The target was the PTS transporter subunit EIIB from Lactobacillales, possibly a single domain of it: MDYKELATNILKNVGGKENVNDVIHCVTRLRFHLKDESKANDTAIKNMDGVMDVIHAGGQYQVVIGPQVDDVYDALVKVGCFQKKEEVSLDQGQNDEKNMVKKIKNRKDYFLDF
The binder was a 76-residue minibinder, which began as: SIREYILEELKDIRLYFSKSKDKKLSKDLKRALKKFLSNSNIKELWIEFNKDQEFKTIKEVKQAFDDLIKAIIDAQ

Modelled complex:
């Protein structure tokens, strides 16, 4: 997959770099804060090789990439001259995560034993 | 919330494997799984839930994600 080509096409179809306030990524998604979401071509982006879906949620224009999202993000930062930002993180809830791991482990054991 | 965030990410990963037409877990799909699990939040949950289980088919991977998603939903 040519990540530069994909990033360039996504950027064009979200309305160009001038329409992008910022962009971050998570494990699977690019998350754009667009100035005007009506400038984005959802259908064109959805049909790109390497794009799984487009979602409008949480005040973000989200492009679901999958396992190559970090590579596409890195190319996007270069092509659009964006400031690289840390991934959206809820790591400040580390205790919540560890409690969730304990609860899930107990549920898995119950589920399998039945 | 972190719970909702993690569920969102797990459902995306589950969808990725649903789009494959293969029945066997190819080397490329194993690499994709490894990349998904590189994030510490998802990796820790996956390891604790599945331990050392080896997956040979895409159906087994899909089922493992379905089971994990259900466990997270049921935990709260």
């Amino acid at each position: 997959m040519d990540y530069k080509e994909l990033a360039t096409n996504i950027l064009k179809n979200v309305g160009g770099k001038e329409n992008v306030n910022d962009v971050i990524h998570c494990v699977t998604r690019l998350r754009f804060h667009l100035k005007d979401e009506s400038k984005a071509n959802d259908t064109a982006i959805k049909n790109m090789d390497g794009v799984m879906d487009v979602i409008h949620a949480g005040g973000q224009y989200q492009v679901v990439i999958g396992p190559q999202v970090d590579d596409v993000y890195d190319a996007l930062v270069k092509v659009g001259c964006f400031q690289k930002k840390e991934e959206v993180s809820l790591d400040q809830g580390q205790n919540d995560e560890k409690n969730m791991v304990k609860k899930i482990k107990n549920r898995k054991d119950y589920f399998l034993d039945f | 919330s972190i719970r909702e965030y993690i569920l969102e990410e797990l459902k995306d990963i589950r969808l990725y494997f649903s789009k494959s037409k293969d029945k066997k877990l190819s080397k490329d799909l194993k690499r994709a799984l490894k990349k998904f699990l590189s994030n510490s939040n998802i990796k820790e949950l996956w390891i604790e839930f599945n331990k050392d289980q080896e997956f040979k088919t895409i159906k087994e991977v899909k089922q493992a994600f379905d089971d994990l998603i259900k466990a997270i939903i049921d935990a709260q």
Every structure and every change in binding described here was computed, not measured.

The first round took the binder's Tyr16, on helix 1, to Trp. Tyr16 lay against the target's Met52 and Pro67. In terms of binding the target, Tyr16 to Trp presumably made the binder superior to the working design, which at that point was the starting one, by a clear margin. Trp16 met the same two residues, so the contact list alone doesn't account for the gain. A likely reason is that the larger aromatic ring covered more of this nonpolar patch. Trp16 was carried forward.

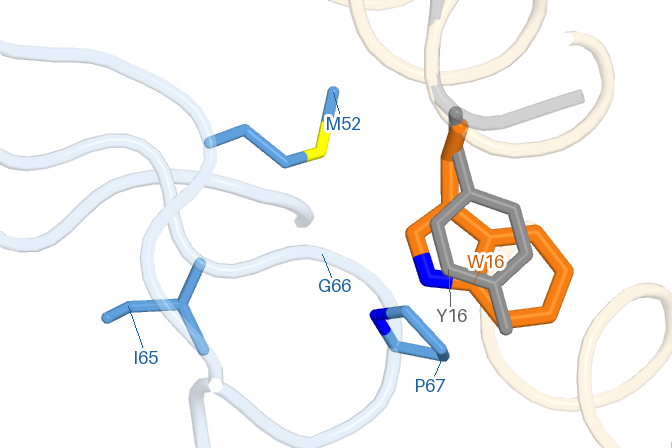
Tyr16 to Trp beside the target's Met52, Ile65, Gly66 and Pro67, with the old side chain in gray, the new one in orange and the target in blue. Dashes in these pictures mark polar contacts in a single prediction; the text follows the consensus of the predictions, so the two can differ.

The next round moved to helix 4, near the binder's C-terminus, with Ala71 to Phe. The alanine only grazed the target's Ile104 and Arg107. Here's my read on Ala71 to Phe: probably a loss in affinity, and a plain one. Phe71 did reach more of the target, touching Lys103, Ile104, Arg107 and Tyr110. Across the interface, though, the binder's Glu9 lost its hydrogen bonds to Thr28 and its salt bridge with Arg31. The bulky ring may have cost more in those polar contacts than it earned locally. Ala71 stayed.

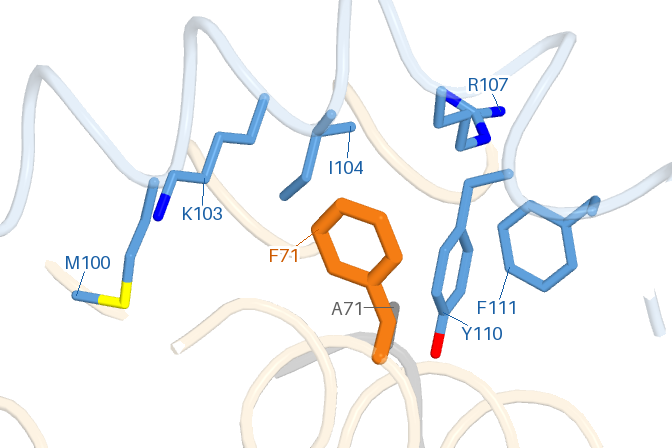
Ala71 to Phe, with the target's Met100, Lys103, Ile104, Arg107, Tyr110 and Phe111.

On helix 3, the mutation was Glu44 to Leu. Glu44 rested against the target's Val101 but sat close to Glu97, a charge of the same sign. Note re Glu44 to Leu: it was predicted to weaken affinity for the target, clearly though not drastically. Leu44 touched Glu97, Lys98 and Val101, and its backbone hydrogen-bonded to Glu97. Elsewhere, the binder's Tyr5 lost Cys26 and Val88, and Glu9 also let go of Cys26. Removing the like charge was evidently not enough; a greasy side chain set against charged Glu97 and Lys98 is a plausible drawback. Glu44 stayed.

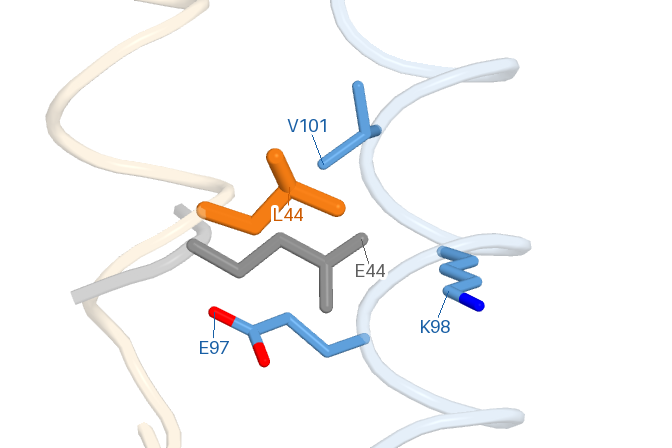
Glu44 to Leu, with the target's Glu97, Lys98 and Val101.

Back on helix 1, Asp12 was changed to Glu. Asp12 hydrogen-bonded to the target's Thr28, lay against it, and formed a salt bridge with Arg29. In terms of binding the target, Asp12 to Glu presumably made the binder far inferior to the working design. Glu12 kept both the hydrogen bond and the salt bridge, yet the whole binder shifted its position. The binder's Glu8 lost its salt bridge with Arg29, and Ile2 lost Leu90, while Tyr5 gained a hydrogen bond to Glu87. The charge was unchanged, so the longer side chain is the likelier culprit. Asp12 stayed.

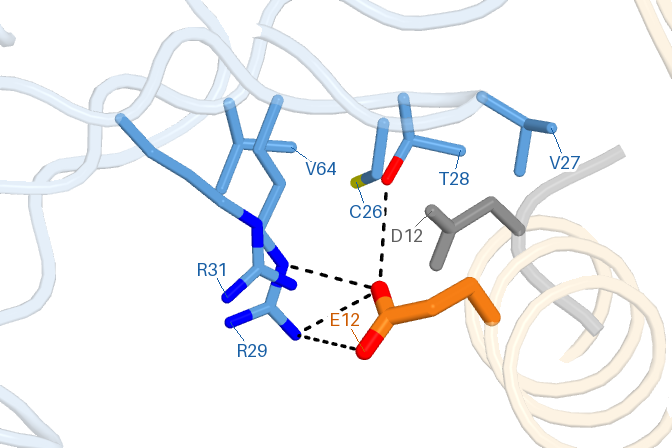
Asp12 to Glu, with the target's Cys26, Val27, Thr28, Arg29, Arg31 and Val64.

Helix 4 came up again with Asp74 to Leu. Asp74 touched the target's Arg107 and hydrogen-bonded to it through its own backbone. Here's my read on Asp74 to Leu: probably no real difference. Leu74 made only slight contact with Arg107 and Phe111, and the backbone hydrogen bond was gone. Giving up an acid near an arginine might be expected to hurt, so the level result suggests that this edge of the interface carried little weight. The mutation was not adopted.

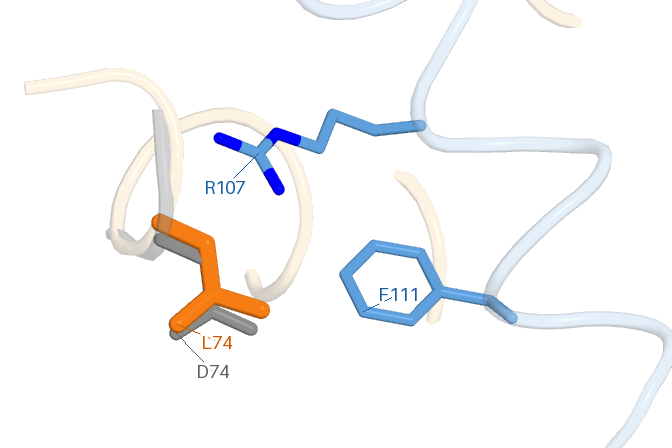
Asp74 to Leu, with the target's Arg107 and Phe111.

Lys19, toward the end of helix 1, was changed to Gly. The lysine lay along the target's Met52. Note re Lys19 to Gly: it was predicted to weaken affinity for the target, by a plain margin. Gly19 had no lasting contact with the target. On helix 3, the binder's Glu48 also lost its salt bridge with Lys105, and Phe49 exchanged a backbone hydrogen bond to Lys108 for contact with Arg107. The simplest reading is that glycine, lacking a side chain, left Met52 less covered. Lys19 stayed.

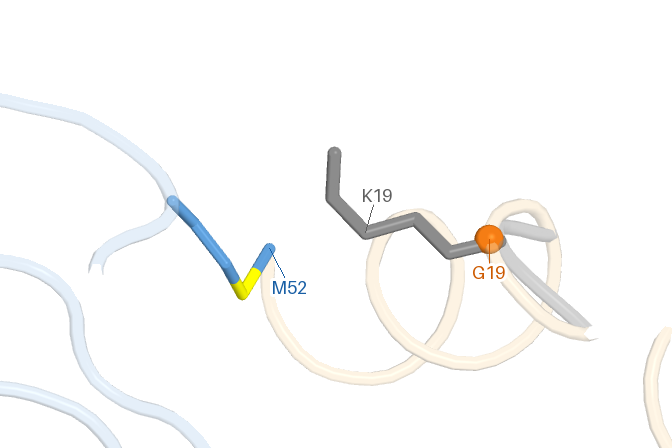
Lys19 to Gly, with the target's Met52.

On helix 2, Ala32 was replaced by Tyr. The alanine sat against the target's Pro67. In terms of binding the target, Ala32 to Tyr presumably made the binder inferior to the working design, again plainly. Tyr32 kept Pro67 and added a hydrogen bond to Gln68, and the binder's Lys35 gained one to the backbone of Pro67. Against that, Glu9 lost its hydrogen bonds to Thr28 and its salt bridge with Arg31. Tyrosine may simply have been too large for this spot. Ala32 stayed.

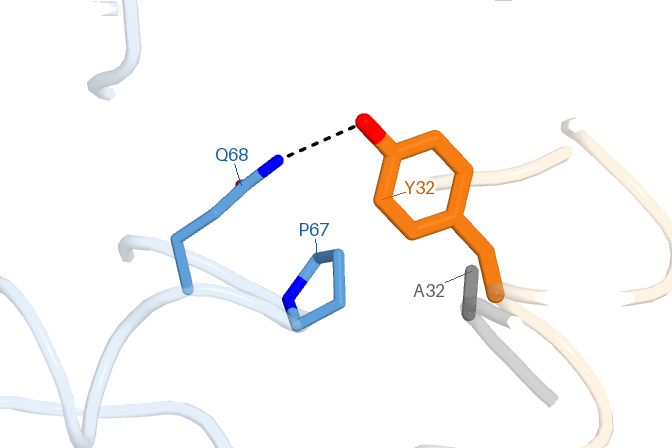
Ala32 to Tyr, with the target's Pro67 and Gln68.

Position 44 returned with Glu44 to Arg. As before, Glu44 touched Val101 and sat near the like-charged Glu97 of the target. Here's my read on Glu44 to Arg: probably no real difference. Arg44 formed a salt bridge with Glu97, as opposite charges should. Elsewhere the binder's Glu48 lost Lys105 and Ile72 lost Ile104, while Leu45 gained Ile104 and Phe36 gained Val27. The new attraction may have been offset by those losses, or by the cost of freeing two charged groups from water. The working design kept Glu44.

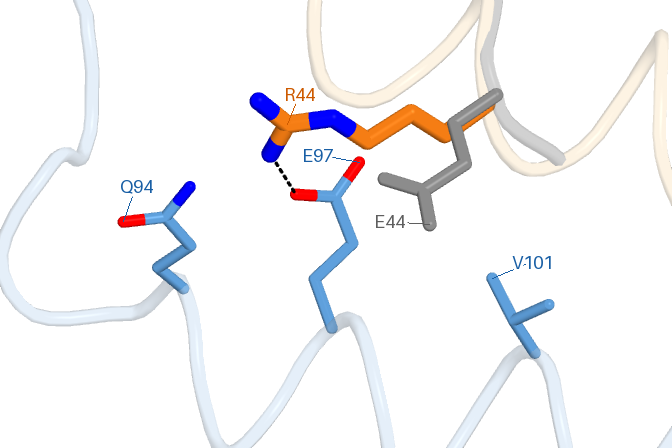
Glu44 to Arg, with the target's Gln94, Glu97 and Val101.

Next was Phe36 to Leu, on helix 2. Phe36 lay over the target's Thr28, Gly66 and Pro67. Note re Phe36 to Leu: it was predicted to weaken affinity for the target, plainly. Leu36 held on to Pro67 alone. The binder's Tyr5 and Glu9 both lost Cys26, and Glu9 lost its hydrogen bond to the backbone of Thr28, though Lys35 gained one to the backbone of Pro67. Leucine is smaller than phenylalanine and has no flat ring, which fits the narrower coverage. Phe36 stayed.

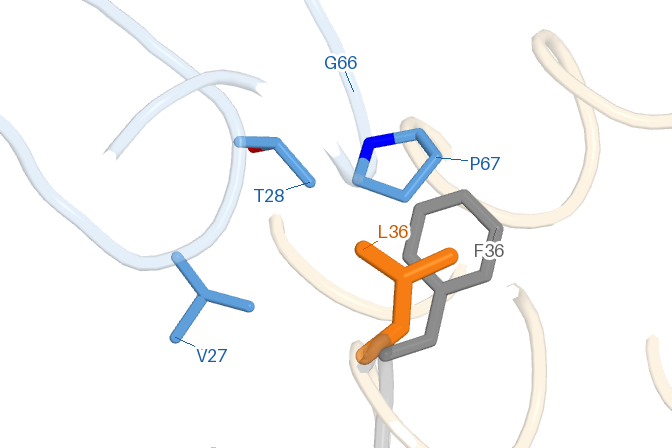
Phe36 to Leu, with the target's Val27, Thr28, Gly66 and Pro67.

Leu45, on helix 3, was changed to Ile. The leucine was seated against the target's Met100 and Val101. In terms of binding the target, Leu45 to Ile presumably made the binder inferior to the working design, by a plain margin. Ile45 gave up both residues and touched Glu97 instead. The binder's Glu9 lost its salt bridge with Arg31, Glu44 lost Val101 and Glu48 lost Lys105. The two side chains are equally greasy and equal in size, so their different branching is the probable cause. Leu45 stayed.

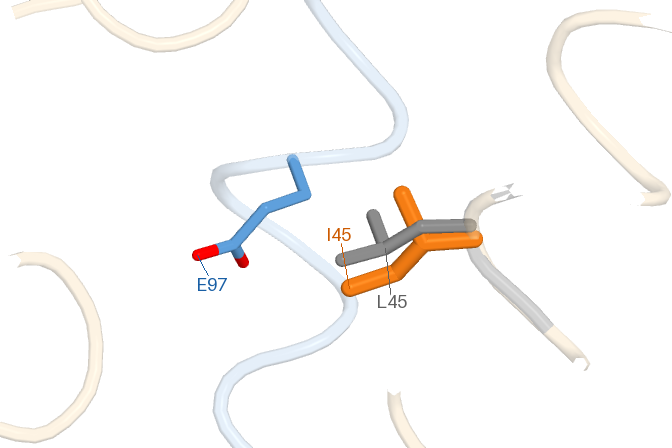
Leu45 to Ile, with the old binder laid onto the new pose, beside the target's Glu97.

The following round changed Ile13, on helix 1, to Met. Ile13 made only glancing contact with the target's Thr28. Here's my read on Ile13 to Met: probably a gain in affinity, and a plain one. Met13 settled against both Thr28 and Pro67, and the binder's Phe36 picked up Val27. It was not free: Glu9 lost Cys26 and its hydrogen bonds to Thr28. Methionine's longer, flexible side chain probably reached a surface that isoleucine could not fully cover. Met13 joined Trp16 in the working design.

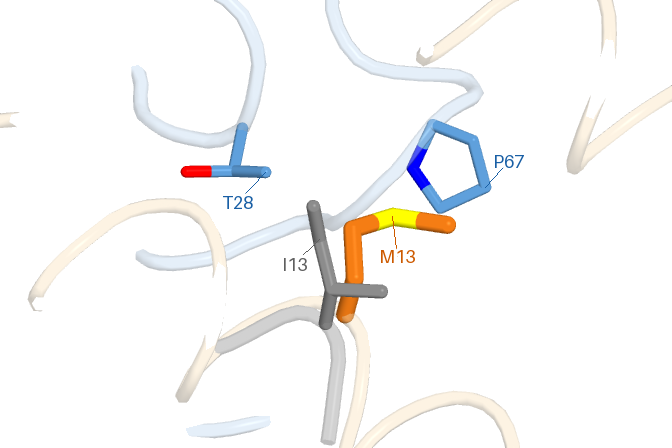
Ile13 to Met, with the target's Thr28 and Pro67.

Position 32 came up a second time, now as Ala32 to Gly. The alanine still rested on the target's Pro67. Note re Ala32 to Gly: it was predicted to improve affinity for the target, by a clear margin. Gly32 had only a faint contact with Pro67, and no other contact changed, so the contacts don't explain the gain. Less bulk beside Pro67 may have eased the fit, which would agree with the poor showing of tyrosine here. The working design now carried Trp16, Met13 and Gly32.

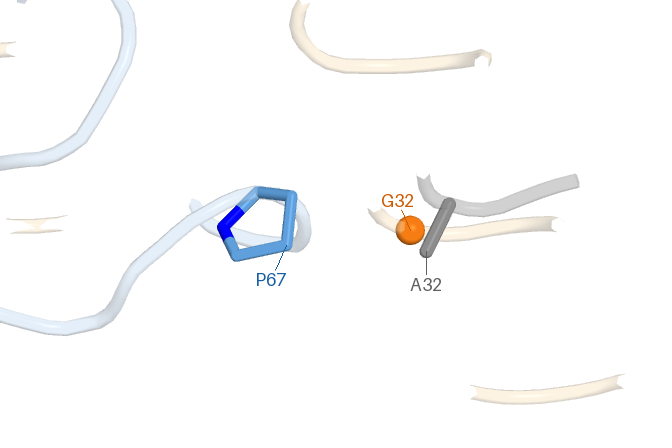
Ala32 to Gly, with the target's Pro67.

Glu9, on helix 1, was then changed to His. In the current working design, Glu9 touched only the target's Val27. In terms of binding the target, Glu9 to His presumably made the binder inferior to the working design, plainly so. His9 touched Cys26, Val27 and Thr28, and its side chain hydrogen-bonded to the backbone of Val27. The contacts therefore grew while the prediction fell. Losing a negative charge in a region where the target has arginines is a possible reason, but a tentative one. Glu9 stayed.

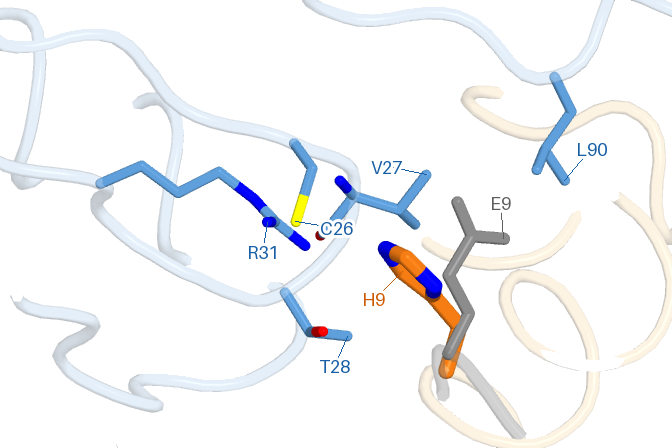
Glu9 to His, with the target's Cys26, Val27, Thr28, Arg31 and Leu90.

Ala71 to Phe was tried again, this time alongside Met13 and Gly32. Ala71 now sat against the target's Ile104. Here's my read on Ala71 to Phe in this setting: probably no real difference. Phe71 touched Lys103 and Ile104, while the binder's Arg3 lost Met100 and Phe49 lost Lys108. The same mutation had looked harmful earlier, so its effect seems to depend on the rest of the binder. In both settings, the added aromatic bulk brought no net benefit. Ala71 stayed.

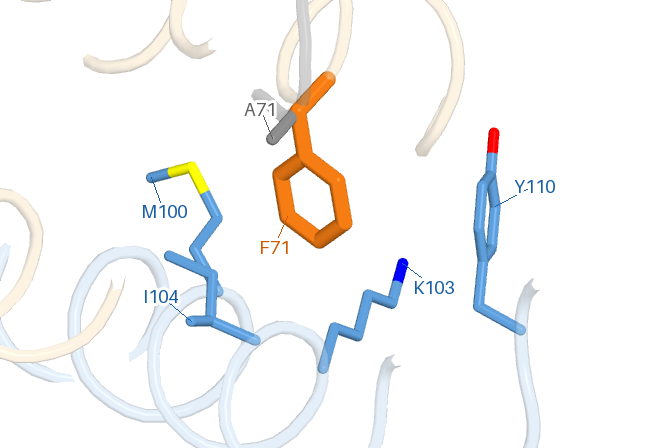
Ala71 to Phe in the later working design, with the target's Met100, Lys103, Ile104 and Tyr110.

At the start of helix 1, Ile2 was changed to Phe. The isoleucine touched the target's Leu90 and Asp96. Note re Ile2 to Phe: it was predicted to leave affinity for the target as it was. Phe2 moved to Gly93, Asp96 and Glu97. The backbones of the binder's Glu44 and Leu45 gained hydrogen bonds to Glu97, while Asn41 lost Leu90. The larger ring seems to have traded one set of contacts for another. Ile2 stayed.

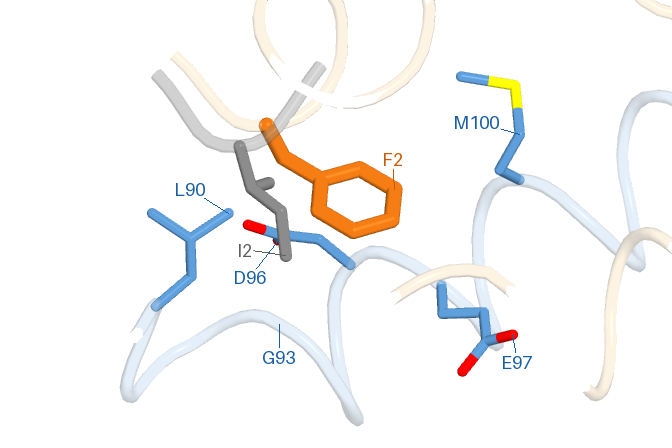
Ile2 to Phe, with the target's Leu90, Gly93, Asp96, Glu97 and Met100.

Asp67, on helix 4, was changed to Glu. Asp67 had no lasting contact with the target. In terms of binding the target, Asp67 to Glu presumably made the binder on par with the working design. Glu67 did not reach the target either, and the one listed change was the loss of Met100 by the binder's Arg3. Swapping one acid for another away from the interface would be expected to matter little. Asp67 stayed.

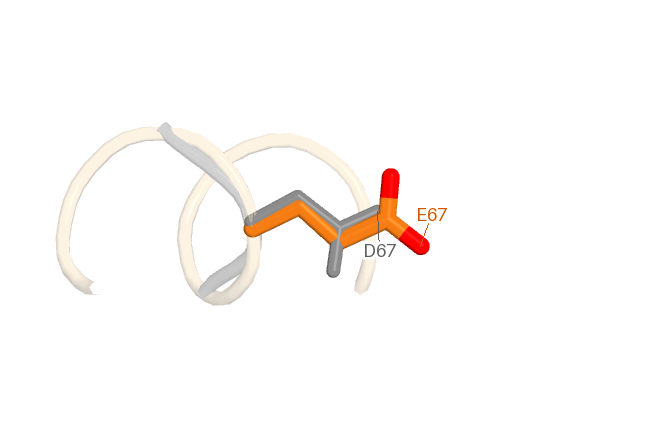
Asp67 to Glu, with no target residue close enough to be drawn.

Ile6, on helix 1, was trimmed to Val. The isoleucine sat against the target's Met100. Here's my read on Ile6 to Val: probably no real difference. Val6 just skimmed Met100, Arg3 lost that residue too, and the binder's Phe49 lost its contacts with Lys108. Valine is only slightly smaller and equally nonpolar, which may be why the prediction held level despite the thinner contacts. Ile6 stayed.

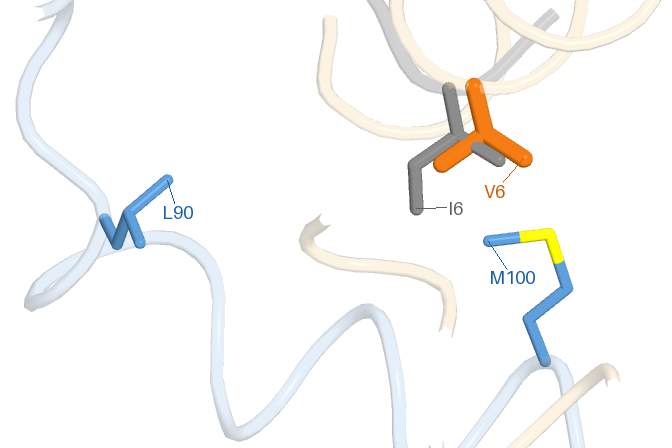
Ile6 to Val, with the target's Leu90 and Met100.

Position 13 was then taken back, Met13 to Ile, with Gly32 in place. Met13 lay against the target's Thr28 and Pro67. Note re Met13 to Ile: it was predicted to weaken affinity for the target, plainly. Ile13 kept Pro67 but lost Thr28. This mirrored the earlier round at this position, and the shorter reach of isoleucine would explain both. Met13 stayed.

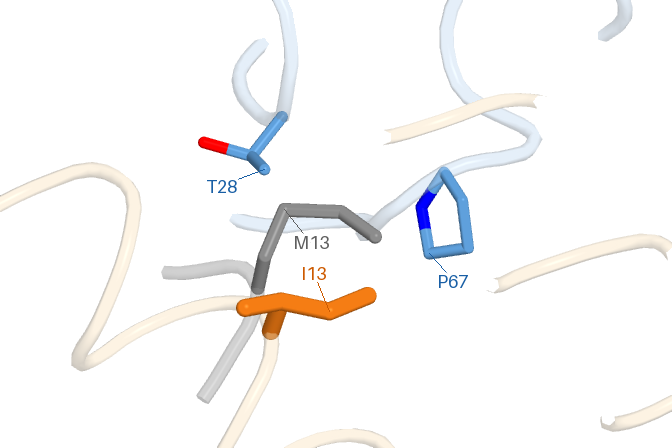
Met13 to Ile, with the target's Thr28 and Pro67.

Asp12 was also revisited, this time as Asp12 to Lys. Asp12 was still hydrogen-bonded to the target's Thr28 and salt-bridged to Arg29, and it also touched Val64. In terms of binding the target, Asp12 to Lys presumably made the binder far inferior to the working design. Lys12 touched Thr28 and Val64 but had lost both polar links. The binder's Glu9 took up a salt bridge with Arg29, while Glu8 lost its own with Arg29 and Arg31. A positive charge facing the target's arginines is the probable reason. Asp12 stayed.

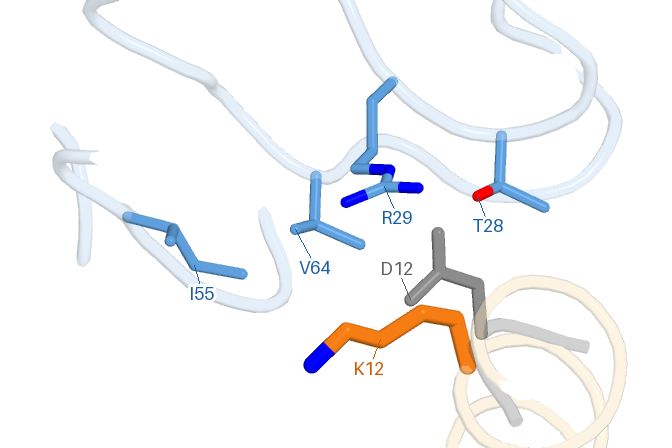
Asp12 to Lys, with the target's Thr28, Arg29, Ile55 and Val64.

The best design overall was therefore the one carrying Met13, Trp16 and Gly32, predicted to bind far better than the starting design: SIREYILEELKDMRLWFSKSKDKKLSKDLKRGLKKFLSNSNIKELWIEFNKDQEFKTIKEVKQAFDDLIKAIIDAQ

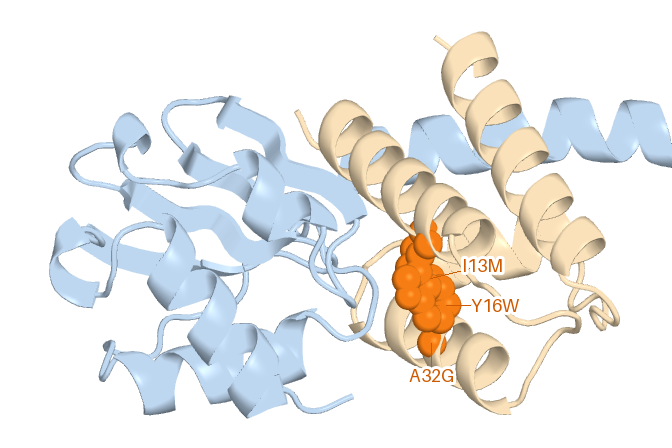
The whole final complex, with the target in pale blue, the binder in pale orange, and the side chains that differ from the start, at positions 13, 16 and 32, as orange spheres.

Taken together, the predictions favor a binder whose first helix does most of the work. Its Asp12 should stay a short acid facing the target's Thr28 and Arg29, since both a longer acid and a lysine were predicted to cost a great deal. Position 16 wants a large aromatic, best as Trp, over Met52 and Pro67. Position 13 wants the reach of Met toward Thr28 and Pro67. Lys19 is worth keeping over Met52, and Glu9 is better left acidic than made histidine, though the reason there is less certain.

On helix 2, the predictions favor Phe at 36 and very little bulk at 32, where Gly beat Ala and Tyr did worse. On helix 3, Leu suits position 45 better than Ile, and position 44 accepts either Glu or Arg but not Leu. Positions 2, 6, 67 and 74 tolerated the single change tried at each, so they look like poor places to seek large gains. Phe at 71 never helped.

The things to avoid are positive charge near the target's Arg29, bulk beside Pro67 at position 32, and judging a mutation by its new contacts alone: several added contacts locally and were still predicted to bind worse.